# Designing a nanobody against a bacterial DUF4375 protein

A surface that mixes charged and hydrophobic side chains poses a chemical problem: a binder must cover the greasy groups while compensating any polar group it takes away from water. The site considered here, on a bacterial DUF4375 domain-containing protein, was such a surface, formed by helices beside a short strand and adjoining loops. All structures and binding effects came from computation, not experiment.

Target sequence: MATTEERDIFNNEYVQIYTNGSGNIVLLFQNEVEKTLAIGEQMNEINEEAYMNGYNWDAFFNYYLEENAPDILESMESDPEAGSYAAYFEDTAENEQKAKRFADIIISLIENEEEIYKILREKGDEIEWD

Starting nanobody (VHH): QVQLVESGGGLAKPGGSLRLSCVATGTSFIIHNMGWYRQAPGKDRELVAEINVLLKTNYADSVKGRFTISRDDAKNAVYLQMSDLKSEDTAVYYCNIEVRLSSSTSLEPDEYWGQGTRVTVSS

Folding the sequences together gives this model.
Amino acid sequence: MATTEERDIFNNEYVQIYTNGSGNIVLLFQNEVEKTLAIGEQMNEINEEAYMNGYNWDAFFNYYLEENAPDILESMESDPEAGSYAAYFEDTAENEQKAKRFADIIISLIENEEEIYKILREKGDEIEWD
Amino acid sequence: QVQLVESGGGLAKPGGSLRLSCVATGTSFIIHNMGWYRQAPGKDRELVAEINVLLKTNYADSVKGRFTISRDDAKNAVYLQMSDLKSEDTAVYYCNIEVRLSSSTSLEPDEYWGQGTRVTVSS
């Protein structure tokens, strides 16, 4: 049995939260599945800068969290790449709660994508796109 | 799954205070929305207060300025601080907690209700 355990905390189609063997809570966002790709394409139709890859999902989430849940942003470090998005938190009970809140925020946005489009139409030029 | 444990109801005098608590217990869930509803005898159940993951709140007009909802996600808990109680606040109060269970296929949260706690305000 492993002595530094990976624990599954939450898992659905769009977001996974688990602990790794290095003392971190990891949140993964699935930005390249059918629905998130469709949302990304619509975002790019609205704003030419919003070519949605992991870097630009990072830009969007940083903007959103700063405006709506800055306590989460304060405790996380993102690790975006062209094809993926991850957020890291130190493995504490408080940060596990923050990761769960971030997962709920992400899933809520994906379920209600018109909120994303409204933000891009109204505030897209304030977002620091990659 | 998820079980809700309510506490804090009882008898109060007009102008008094009570604090309701509701704690969600279980495994492998995250919390979406939390709230309190009430039902007085002969009336329909009505929203009292709700709070979302962004800490945005919504109150019934009849309780604004007197009741405060809060959530503590580390404890999976929602609270209702009731102040300046009035006889019309007499009702059974129900907590409502929406959660997302670990699942690869669902975007919609699942709704759970407490069994209800009685609040009686009388002189």

Residues are numbered sequentially along each chain, not by an antibody scheme. Substitutions always refer to the binder, and each variant was compared with the parent, the best design up to that point.

## 1. R100F+S102N

In CDR3, R100 formed a salt bridge with target D104, hydrogen-bonded to target S108 and lay against target F10 and I107. Binder S102 touched target F10 and bonded to the backbone of target N11.

The pair was predicted to destabilize the complex and was not kept. N102 preserved the backbone bond but left F10. The phenylalanine still packed against the target, but a ring cannot replace arginine's polar interactions, which probably contributed to the loss.

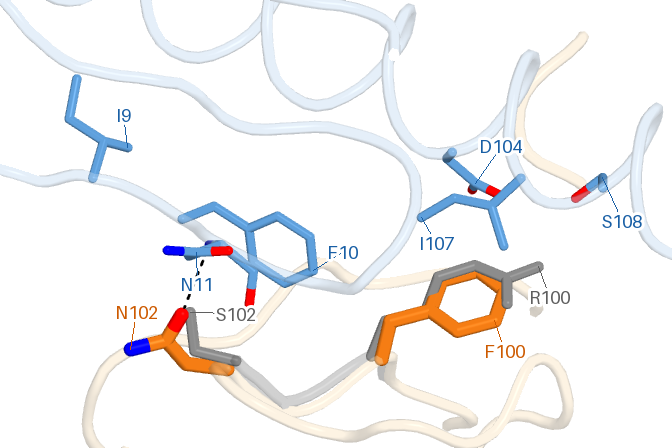
R100F+S102N near target F10, N11, D104 and S108, with old side chains in gray, new ones in orange and target residues in blue. Dashes in these pictures mark polar contacts in a single prediction; a bond that most other predictions lack is treated as absent in the text.

## 2. S28I+H32Y

In CDR1, S28 grazed target I9, while H32 rested on target D104 and hydrogen-bonded to it.

The modelled interface deteriorated severely, leaving no reliable pose. Tyrosine may have been too long to reproduce the histidine's bond, although S28I could also have been responsible.

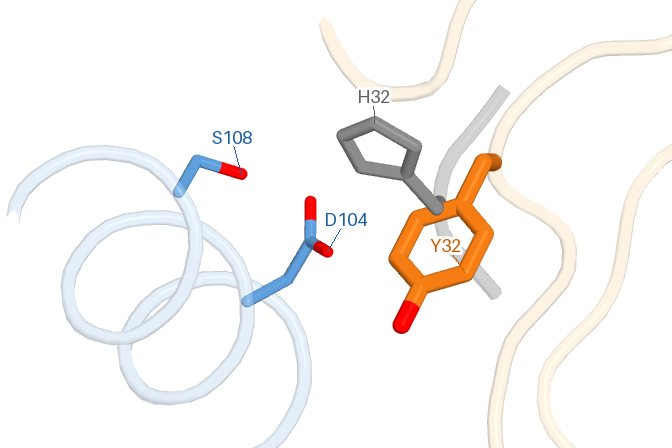
H32Y beside target D104 and S108.

## 3. R100G+S103N

Glycine removed the R100 side chain that reached target F10, D104, I107 and S108. Binder S103 had made a backbone-to-backbone hydrogen bond with target N11.

The predicted effect was strongly negative, and the binder could not be placed with confidence. Glycine plausibly both emptied the arginine's site and loosened CDR3; the share due to S103N was unknown.

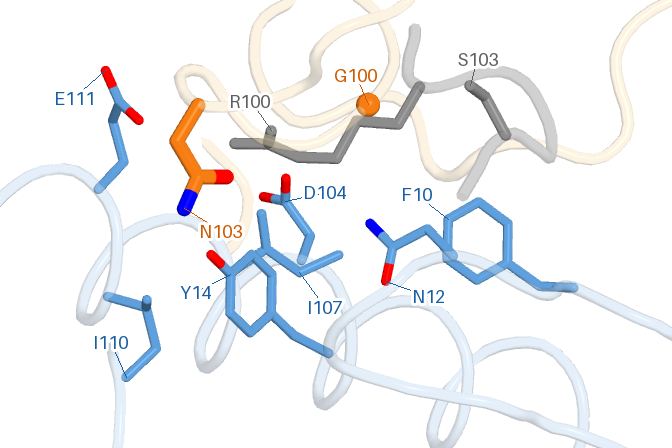
R100G+S103N overlaid on the parent's pose, near target F10, N12, D104 and I107.

## 4. H32A+V53F

H32 was a hydrogen-bond partner of target D104. In CDR2, V53 packed against target R101, D104 and I105 and bonded to R101 through the backbone.

The modelled interface deteriorated. A32 scarcely reached D104, and F53 gained contact with target S108 but lost R101. The added packing apparently did not repay the missing hydrogen bonds.

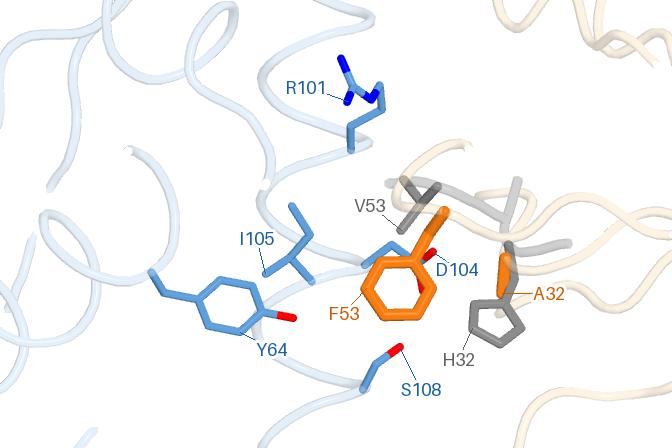
H32A+V53F among target R101, D104, I105 and S108.

## 5. H32K+E98K

Lysines replaced H32, which bonded to target D104, and CDR3 residue E98, which had no persistent target contact.

This variant was predicted to destabilize the complex greatly. Yet K32 formed a salt bridge with D104 and a hydrogen bond to target S108, while K98 stayed clear of the target. Binder V53 lost contact with target I105, but the contacts did not explain so large a penalty. A new salt bridge was no guarantee of improvement.

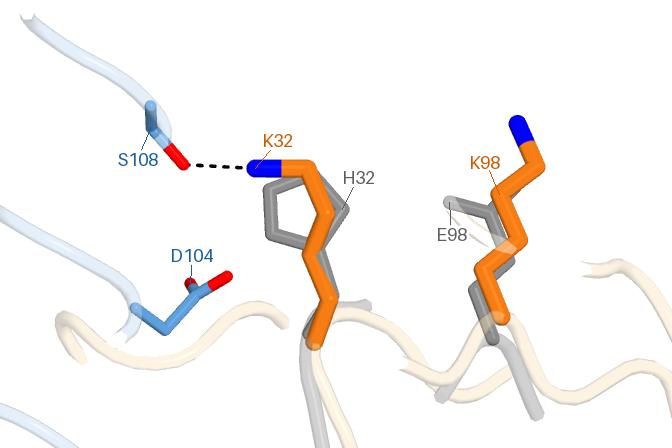
H32K+E98K with target D104 and S108.

## 6. S102V+L107P

S102 bonded to the backbone of target N11, and L107, further along CDR3, lay against target Y14 and E111.

The predicted effect was negative. V102 packed against target I9 and F10 but had no hydroxyl to offer N11, and P107 retained only E111. Binder V53 also lost its bond to target R101, suggesting that the changes shifted the wider interface.

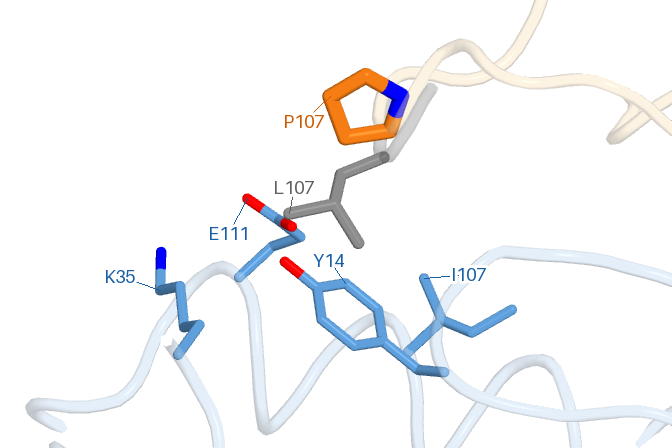
L107P near target Y14 and E111.

## 7. H32P+S104N

Proline replaced H32, the partner of target D104, and asparagine replaced CDR3 residue S104, which only brushed target N12.

A large destabilization was predicted, with no dependable pose. Proline cannot donate a hydrogen bond and restricts the backbone, making it the likelier, though unproven, cause.

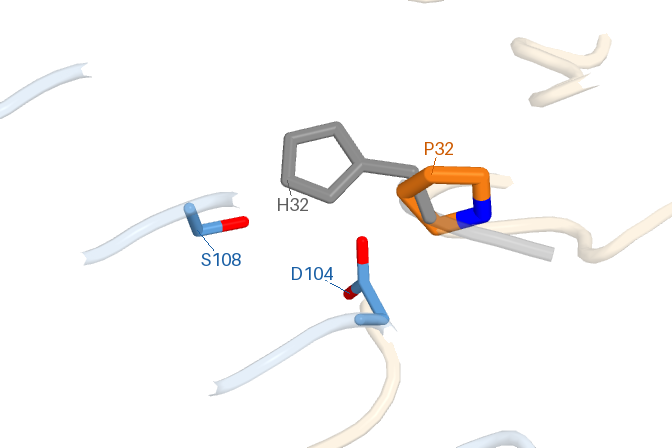
H32P next to target D104 and S108.

## 8. K56Q+R100I

K56 in CDR2 lightly touched target N68. R100 combined packing on target F10 and I107 with polar bonds to target D104 and S108.

The modelled interface again deteriorated. Q56 made no lasting contact, and I100 kept only the hydrophobic partners. As with phenylalanine, this suggested that packing supplied only part of the arginine's value.

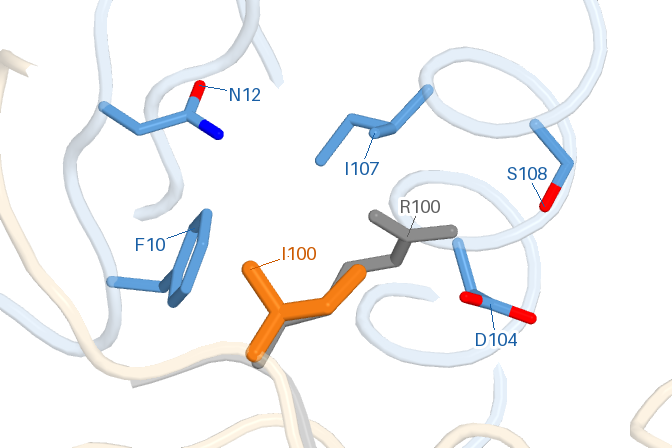
R100I among target F10, D104, I107 and S108.

## 9. L54R+S103A

L54 in CDR2 sat against target N68 and I105, while the backbone of S103 paired with that of target N11.

The predicted effect was sharply negative, and no trustworthy pose emerged. Alanine can still make backbone bonds, so suspicion fell on R54, which would bring a long, charged group to hydrophobic I105 and near the positive target R101.

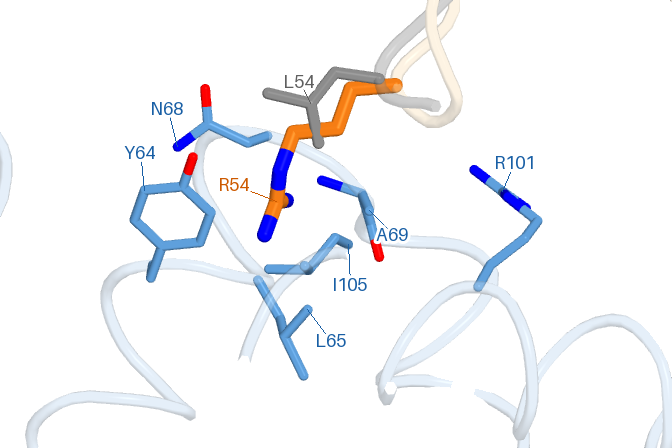
L54R overlaid on the parent's pose, near target N68, R101 and I105.

## 10. I30Y+H32N

I30 in CDR1 nestled among target F10, K100, A103 and D104, and nearby H32 bonded to that same aspartate.

These substitutions were predicted to destabilize the complex severely, and its geometry became uncertain. Tyrosine may have crowded the isoleucine's site, while the shorter asparagine may have fallen short of D104.

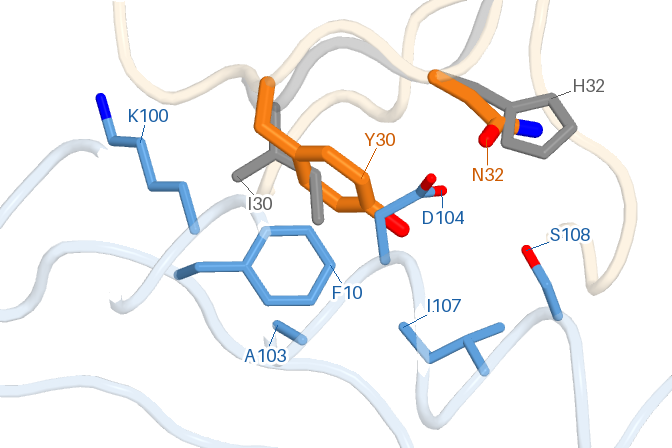
I30Y+H32N overlaid on the parent's pose, with target F10, K100, A103 and D104.

## 11. I30Y+S102I

Both I30 and S102 touched target F10. I30 also reached target K100, A103 and D104, and S102 bonded to the backbone of target N11.

The predicted effect was negative, and the binder adopted a different pose. Y30 hydrogen-bonded to D104 but left F10 and A103, while I102 packed against F10 and K100 without bonding to N11. The larger side chains probably did not fit the original arrangement.

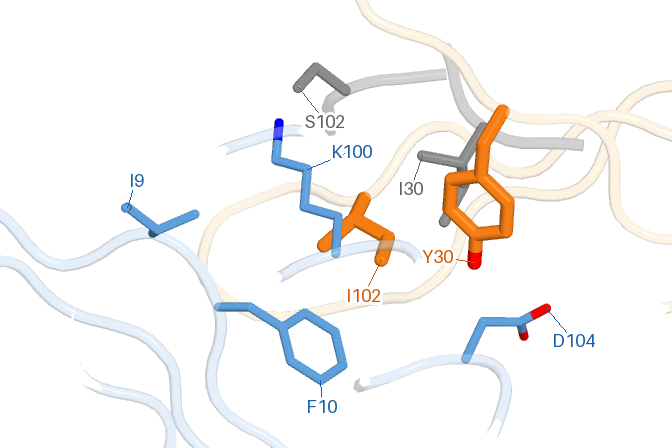
I30Y+S102I near target F10, K100 and D104, with the parent overlaid on the variant's pose.

## 12. I31V+V53D

I31 in CDR1 made marginal contact with target D104. V53 lay against target R101, D104 and I105, with a backbone bond to R101.

The pair was predicted to stabilize the complex and became the new parent. V31 remained peripheral, D53 kept the backbone bond, and binder L55 gained packing against R101. The result was not obvious from the contacts, because D53 sat close to the like-charged D104. Attraction to R101 may have compensated, but no salt bridge appeared, and neither substitution was tested alone.

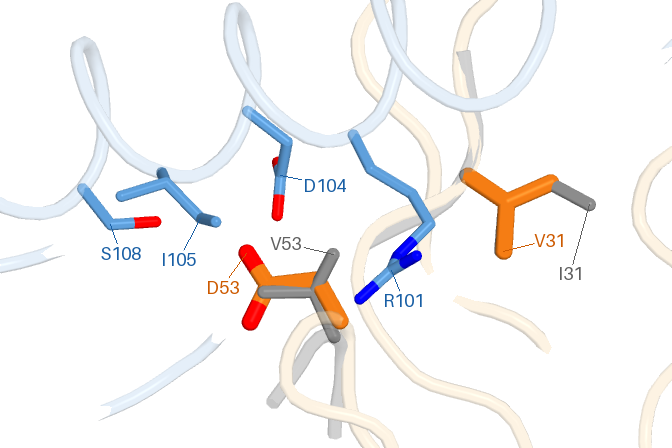
I31V+V53D near target R101, D104 and I105.

## 13. S102T+P109I

S102 touched target F10 and bonded to the backbone of target N11. P109 in CDR3 just reached target E111.

The modelled interface deteriorated drastically, with no credible pose, so the parent was retained. Threonine preserves a hydroxyl, but its branching, or the loss of proline's rigidity, may have reshaped the loop.

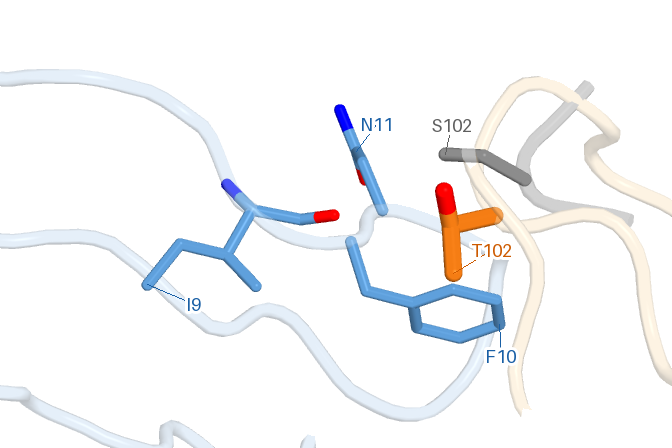
S102T overlaid on the parent's pose, beside target I9, F10 and N11.

## 14. S102N+L107E

S102 still bonded to the backbone of target N11, and in this parent L107 packed against target Y14, K35 and E111.

The predicted effect was essentially neutral, and the parent stayed. N102 kept the N11 bond, and binder S103 recovered a backbone pairing with N11 that the parent had lost. E107 hardly touched the target, perhaps repelled by E111. Gains and losses may have cancelled.

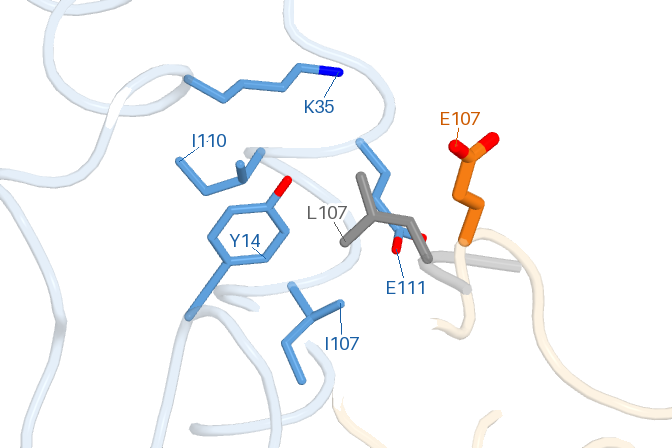
L107E near target Y14, K35 and E111.

## 15. S102N+L107N

Asparagine replaced both S102, at target F10 and N11, and L107, at target Y14, K35 and E111.

The modelled interface improved, and this variant became the parent. N107 hydrogen-bonded to target N12, E13 and E111 while packing against Y14 and E111. N102 contacted F10 and N11, and the S103 pairing returned, although binder R100 lost a salt bridge to E111 and its packing on target D104.

Variants 14 and 15 differed only at position 107, which isolated the advantage of asparagine over glutamate. A neutral amide can donate hydrogen bonds, and so probably suited this acidic patch better.

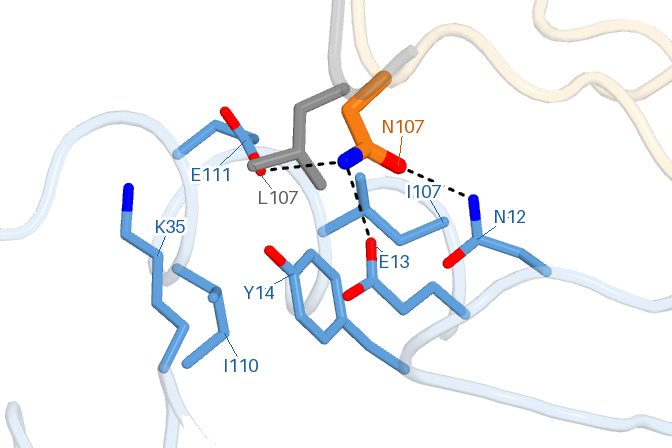
L107N among target N12, E13, Y14 and E111.

## 16. F29I+R100N

F29 in CDR1 skimmed target K100, while binder R100 spanned target F10, D104, I107 and S108.

The predicted effect was heavily negative, with no well-defined pose, and the pair was discarded. Asparagine lacks arginine's reach and charge, and replacing F29 may also have disturbed the shape of CDR1.

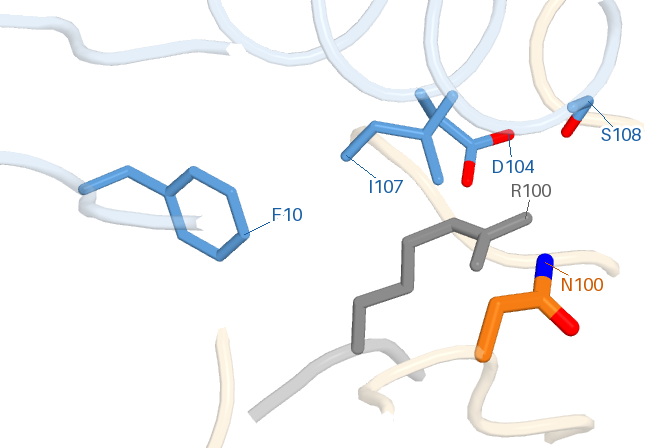
R100N overlaid on the parent's pose, with target F10, D104, I107 and S108.

## What the target favors

The best design was variant 15, carrying I31V+V53D+S102N+L107N. Its interface was modelled with confidence, and it was predicted to be a large improvement on the starting nanobody.

Final sequence: QVQLVESGGGLAKPGGSLRLSCVATGTSFIVHNMGWYRQAPGKDRELVAEINDLLKTNYADSVKGRFTISRDDAKNAVYLQMSDLKSEDTAVYYCNIEVRLNSSTSNEPDEYWGQGTRVTVSS

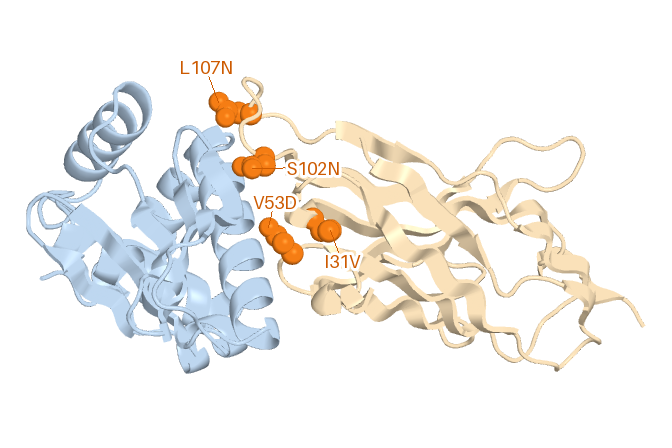
The final complex, with the target in pale blue, the binder in pale orange and side chains that differ from the start as orange spheres.

The predictions favored a binder organized around target D104, with H32 supplying a hydrogen bond and R100 a salt bridge. Every variant that replaced either fared worse, although each carried a second substitution. Aliphatic side chains suited the flanks: binder I30 against target F10 and A103, and binder L54 against target I105. Binder D53, introduced with V31, was accommodated beside target R101.

Along the target's strand and loop, the models favored small polar side chains: serine or asparagine at binder position 102 for the N11 backbone, the backbone pairing of binder S103, and asparagine at position 107 for target N12, E13 and E111. They argued against aromatic bulk at binder positions 30, 32 and 53, positive charge at 54, branched side chains at 102, and trading the polar bonds of R100 for hydrophobic packing alone.